Researcher: The target is 4957_t:CDS:1 from Glomeromycetes: MNPSTTLEFMKSCAESSAACINCAQNMRDEGCAQQCRTNAALADCAEKLIALNAPQAINVAQLTIESAKHCNEICCQHQNEHCQACSQAAKNLAESLTHYQTLIKGTH

The starting nanobody, numbered sequentially, is: QVQLVESGGGLVQPGGRLRLSCAASGFTSSIDIMQWYRQSPGTERELVAAIFLFGGSTDYGDSVKGRFTISRDNAKTTVYLEMNSLKPEDTATYYCSALVFGEDYWGRGTQVTVSS

Modeller: All structures and effects of substitutions here are inferred from computer predictions, not measured.

Researcher: The first trial is F54S, in the binder's CDR2. What happens?

Modeller: Computed binding goes down sharply. In the parent, the best design so far, F54 lies against the target's K69, N72, K91 and A94. Serine leaves no reliable pose, probably because it cannot replace a broad ring resting on alanine and the lysines' hydrocarbon stems.

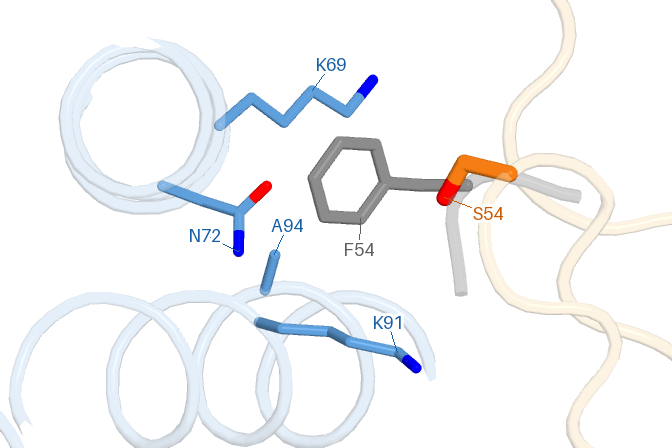
F54S overlaid on the parent's pose near K69, N72, K91 and A94, with the old side chain gray, the new orange and target residues blue. Dashes in these pictures mark polar contacts in a single prediction; a bond that most other predictions lack is treated as absent in the text.

Researcher: And Q35E/G56A, in CDR1 and CDR2?

Modeller: Predicted affinity is much lower. The binder's Q35 only grazes target T102 and H108, and its G56 grazes E95. Such faint contacts don't explain why the complex becomes uncertain, and neither substitution can be singled out.

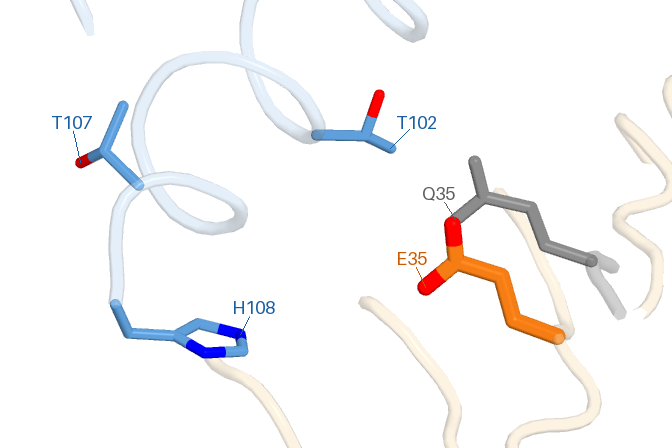
Q35E with target T102, T107 and H108.

Researcher: What about G102R in CDR3?

Modeller: It is predicted to bind far worse. The glycine's backbone hydrogen-bonds to target Q62 and K105, while the variant has no dependable placement. A positive charge beside K105 may be unwelcome.

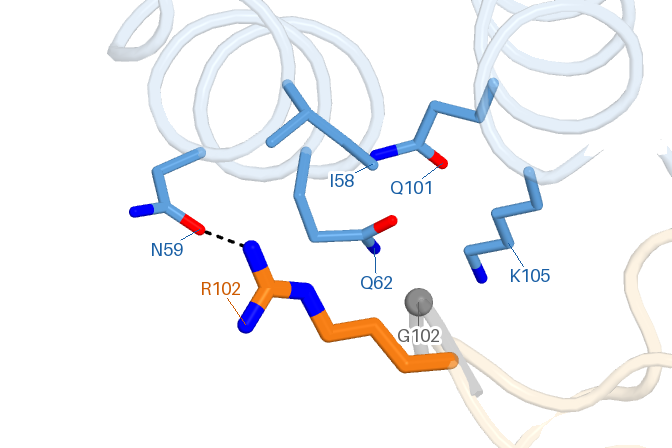
G102R among target I58, Q62, Q101 and K105.

Researcher: How does G55E fare in CDR2?

Modeller: The modelled interaction gets much weaker. G55 just brushes target K91 and E95, and with glutamate the binder finds no settled position. The loop may need glycine's small size or backbone freedom, and E95 could also repel an acid.

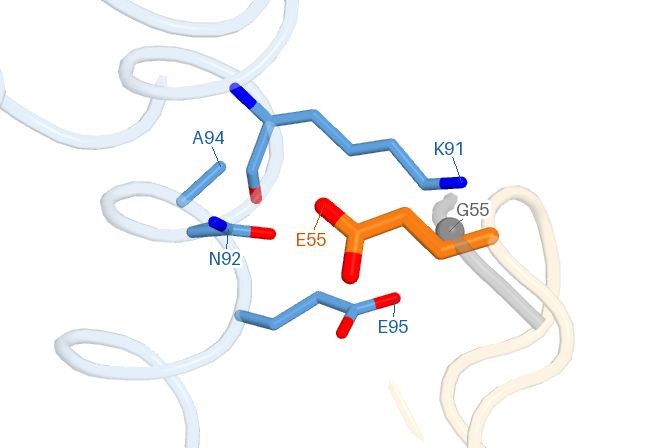
G55E overlaid on the parent's pose near target K91 and E95.

Researcher: What does F54L/S57G do?

Modeller: The pair is predicted to be very damaging. It removes both the binder's ring at 54 and the serine that hydrogen-bonds to target E95. Either loss could explain why no convincing pose remains.

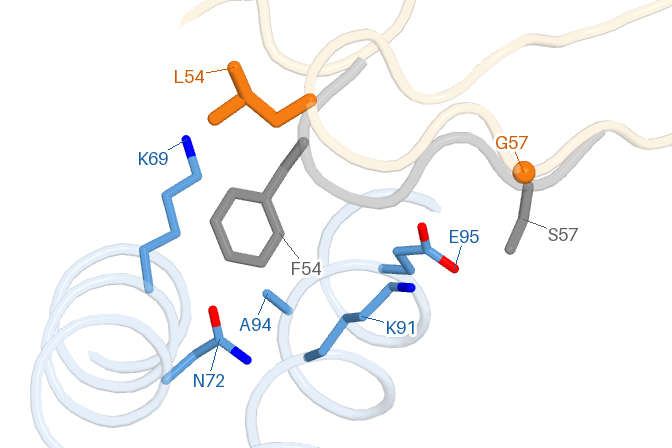
F54L/S57G overlaid on the parent's pose near target K69, K91 and E95.

Researcher: And F101L, in CDR3?

Modeller: That is predicted to be tolerated, with little change, and the parent stays. F101 rests against target Q62 and E66, which leucine hardly reaches, so this packing seems to contribute little.

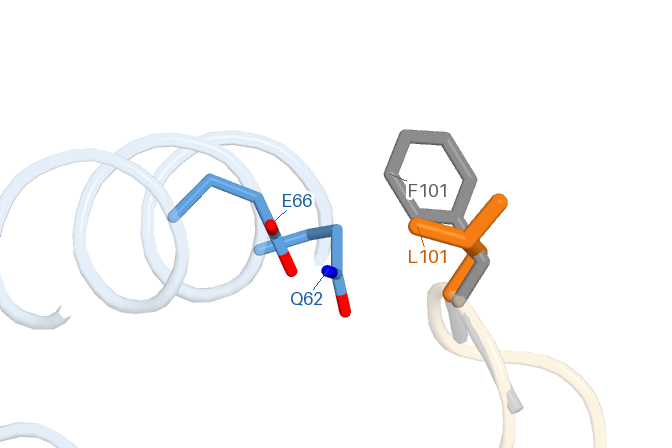
F101L beside target Q62 and E66.

Researcher: What comes of G56R/G102L?

Modeller: Computed binding goes up, and this becomes the parent. Where glycine hardly made contact, R56 hydrogen-bonds to target Q88, lies along K91, N92 and E95, and bonds to E95 through its backbone. Arginine's length and charge plausibly suit that polar surface.

L102 gives up the backbone bond to target Q62, keeps the one to K105, and packs against I58, Q101 and K105. Given the earlier arginine result, this spot may prefer a nonpolar side chain, though the two substitutions' contributions can't be separated. Meanwhile, the binder's F54 trades K69 and N72 for packing and a backbone bond with E95, and its L53 takes up contact with K69.

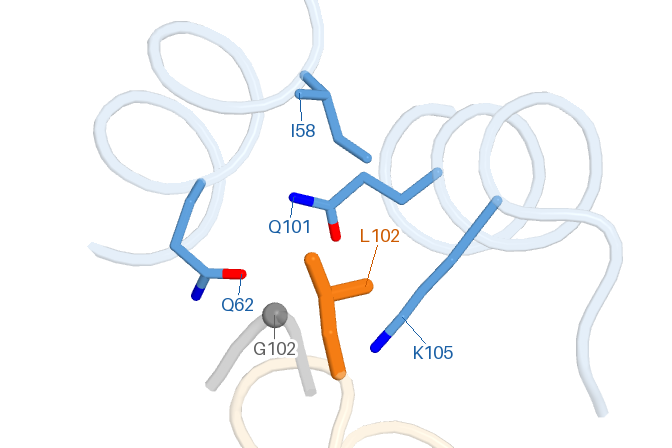
G102L among target I58, Q62, Q101 and K105.

Researcher: How about G55H/D104S, in CDR2 and CDR3?

Modeller: Predicted affinity is far lower, and the pose is uncertain. The binder's G55 now makes a backbone hydrogen bond to target E95, while its D104 has no consistent contact. Together with G55E, that points tentatively to the loss of glycine.

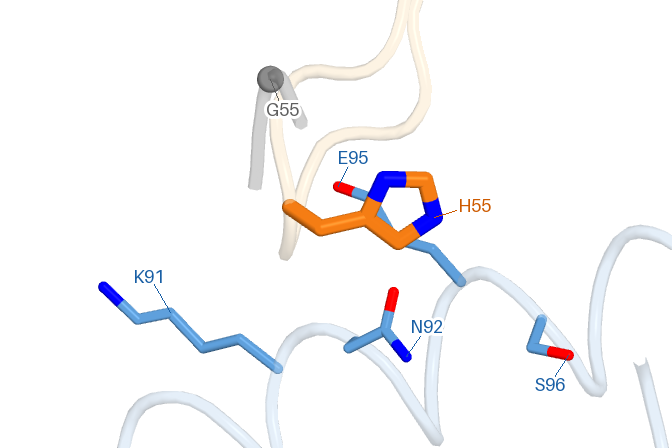
G55H overlaid on the parent's pose near target K91, N92 and E95.

Researcher: What is the outcome for F52Y/F54Y, both in CDR2?

Modeller: The modelled interaction gets stronger, so both are carried forward. Y52 covers target E95, T98 and H99 as phenylalanine did. Y54 keeps K91 and E95, including the backbone bond, but loses A94, and the binder's S30 gains a hydrogen bond to K69. Tyrosine may suit these polar surroundings while preserving the rings, but neither hydroxyl shows a new bond that would explain the gain.

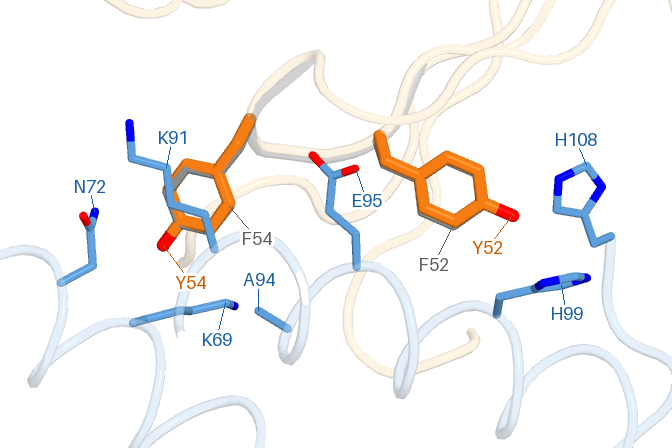
F52Y/F54Y with target residues including K91, A94, E95 and H99.

Researcher: And L99Y, in CDR3?

Modeller: It is predicted to bind far better and joins the parent. Leucine only skimmed target T102 and T107. Tyrosine packs against T98 and hydrogen-bonds to Q101, so a longer ring with a polar tip seems to fit this stretch of helix.

Elsewhere, the binder's S29 gains hydrogen bonds to E66 and K69, and S30 now bonds to K69 through its backbone. The S57 side-chain bond to E95 and L102's packing on K105 are lost.

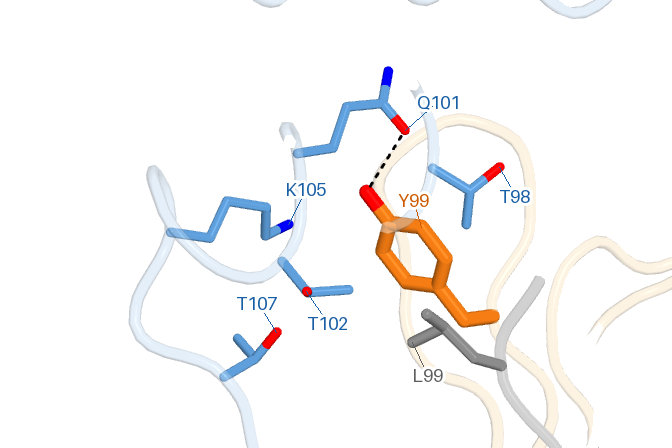
L99Y with target T98, Q101, T102, K105 and T107.

Researcher: What happens with S30D/Y54Q, in CDR1 and CDR2?

Modeller: Computed binding goes down steeply. The parent's S30 sits against target K69, and its Y54 against K91 and E95. The variant can't be placed reliably. Losing the ring would fit the F54S result, but the aspartate may contribute too.

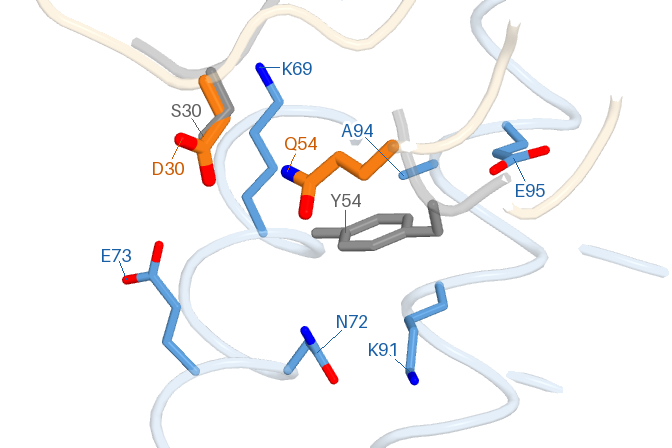
S30D/Y54Q overlaid on the parent's pose near target K69, E73, K91 and E95.

Researcher: And L53G/V100I, in CDR2 and CDR3?

Modeller: This variant is predicted to bind much worse, with no clear pose. The binder's L53 leans on target K69, which V100 scarcely reaches. Glycine removes that packing and may loosen the loop, although isoleucine's part is unknown.

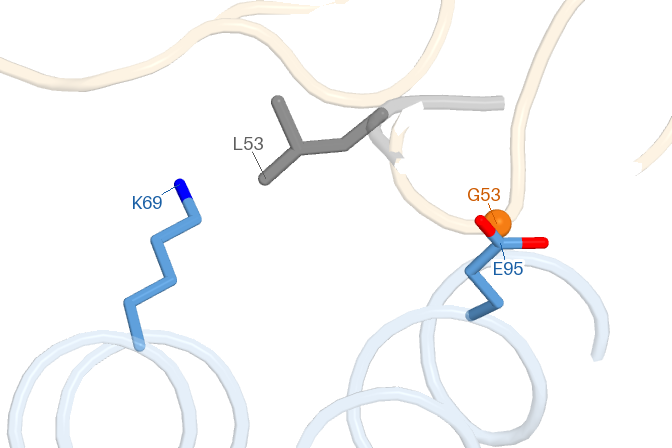
L53G overlaid on the parent's pose near target K69 and E95.

Researcher: What does Y54Q/R56N give?

Modeller: A much weaker modelled interaction, and no trustworthy placement. The binder gives up both the ring against target K91 and E95 and the arginine reaching Q88. Smaller, neutral amides probably cover that surface poorly, but their separate effects are unresolved.

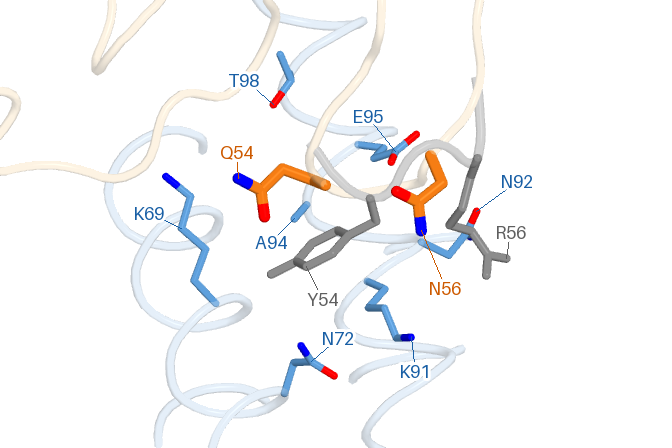
Y54Q/R56N overlaid on the parent's pose near target K91, N92 and E95.

Researcher: And Y54D by itself?

Modeller: Predicted affinity is much lower, and the pose is again unresolved. Aspartate removes the ring's packing and brings negative charge toward target E95. Since neutral serine also fared poorly here, the missing ring is the likelier common cause.

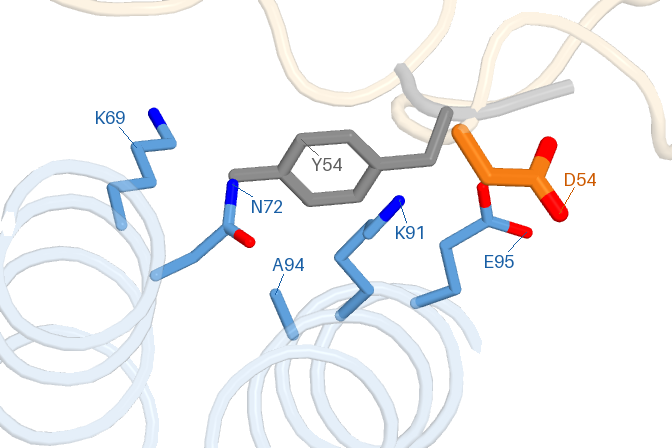
Y54D overlaid on the parent's pose near target K69, K91 and E95.

Researcher: How does S30K do?

Modeller: It is predicted to be strongly damaging. Serine packs against target K69 and bonds to it through the backbone. With lysine, the binder shifts and position 30 has no lasting target contact. Crowding or repulsion between the two lysines could be responsible.

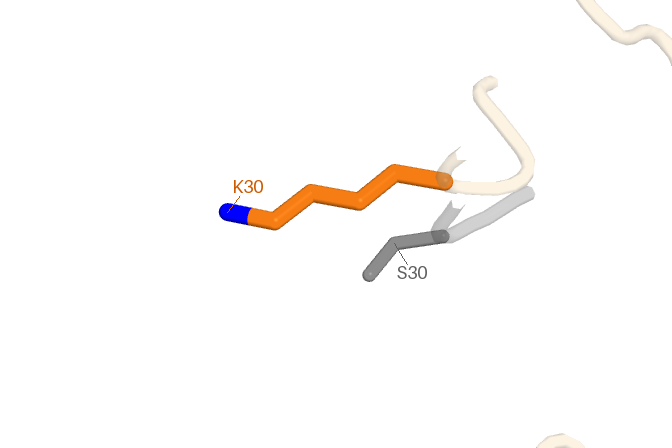
S30K with the old binder overlaid on the new pose, and no target residue close enough to draw.

Researcher: What about R56K/Y99P?

Modeller: Computed binding goes down a long way, leaving no credible pose. Lysine keeps the charge but may not reproduce R56's bond to target Q88. Proline cannot offer Y99's ring against T98 or its hydroxyl to Q101, and may distort CDR3. Either could be to blame.

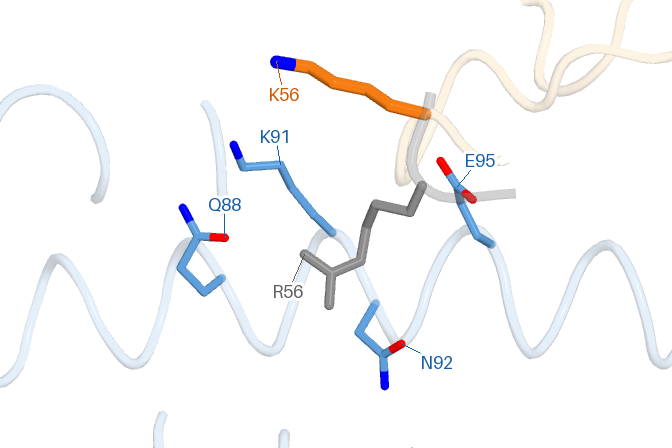
R56K overlaid on the parent's pose near target Q88, K91, N92 and E95.

Researcher: And D32V/D104Y, in CDR1 and CDR3?

Modeller: The modelled interaction gets far weaker, and the placement is doubtful. The binder's D32 forms a salt bridge with target K69 and touches T98, though it also sits near the like-charged E66. D104 has no stable contact. Losing the salt bridge may outweigh any relief from repulsion, but this trial doesn't isolate it.

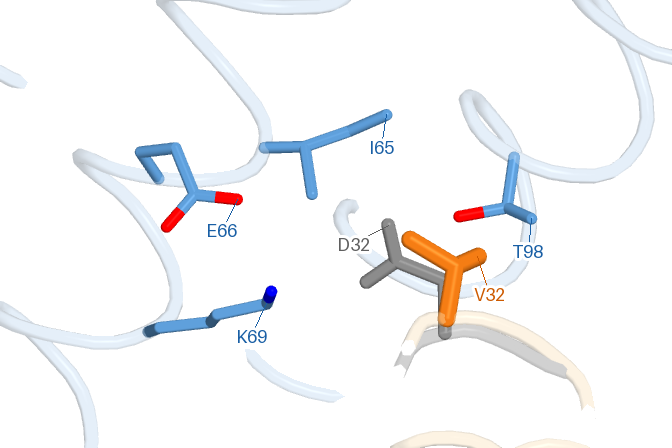
D32V overlaid on the parent's pose near target I65, E66, K69 and T98.

Researcher: What does L53N do?

Modeller: It is predicted to bind much worse. Leucine packs against target K69, whereas asparagine yields no well-defined complex. As with the glycine variant, this suggests a need for nonpolar bulk, perhaps against the lysine's stem.

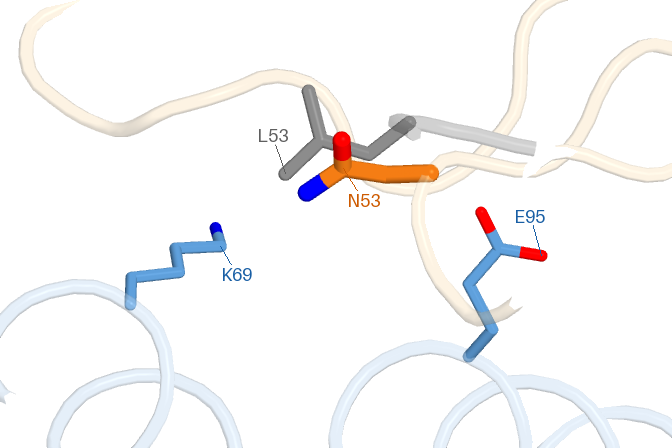
L53N overlaid on the parent's pose near target K69 and E95.

Researcher: And Y52W/S57L?

Modeller: Predicted affinity is about the same, so the parent stays. W52 keeps tyrosine's packing on target E95, T98 and H99 and adds a hydrogen bond to E95's backbone. L57 exchanges serine's backbone bond to E95 for contact with H99, and the binder's R56 comes off K91. The gains and losses may cancel.

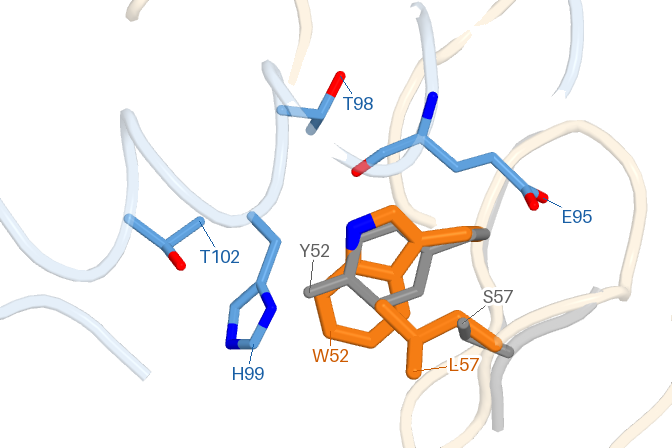
Y52W/S57L with target E95, T98, H99 and T102.

Researcher: Which design is best overall?

Modeller: The one carrying F52Y/F54Y/G56R/L99Y/G102L, which has a confidently modelled interface and is predicted to bind far better than the start.

Its sequence is: QVQLVESGGGLVQPGGRLRLSCAASGFTSSIDIMQWYRQSPGTERELVAAIYLYGRSTDYGDSVKGRFTISRDNAKTTVYLEMNSLKPEDTATYYCSAYVFLEDYWGRGTQVTVSS

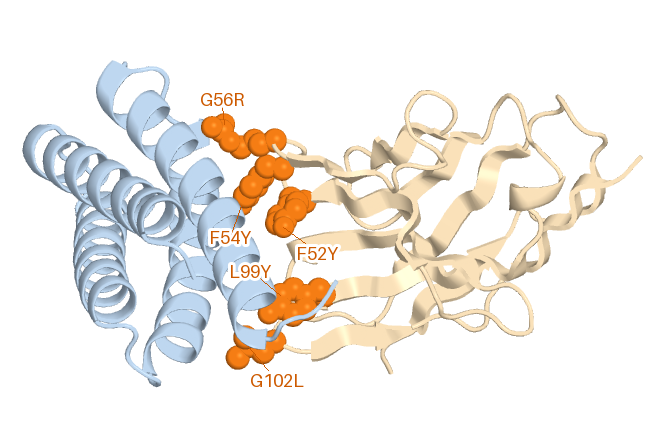
The final complex, with the target pale blue, the binder pale orange and side chains that differ from the start as orange spheres.

Researcher: So what does this target want from a binder?

Modeller: The predictions favor a CDR2 that gathers around E95 on the target's helical surface. That means aromatic rings at binder positions 52 and 54, leucine at 53 against K69, glycine at 55, and probably arginine at 56 reaching Q88.

In CDR3, they favor tyrosine at 99, meeting target T98 and Q101, which is the clearest gain from a single substitution. Leucine at 102 beside I58 also appears suitable, although its gain came together with R56. In CDR1, they support keeping the serines at 29 and 30 and the aspartate at 32, all of which engage K69.

Position 101 accepts leucine, and 52 and 57 accept tryptophan and leucine together, without predicted benefit. The changes to avoid, on these predictions, are removing the ring at 54, making 53 small or polar, replacing glycine at 55, and placing positive charge at 30 or 102, beside the target's lysines.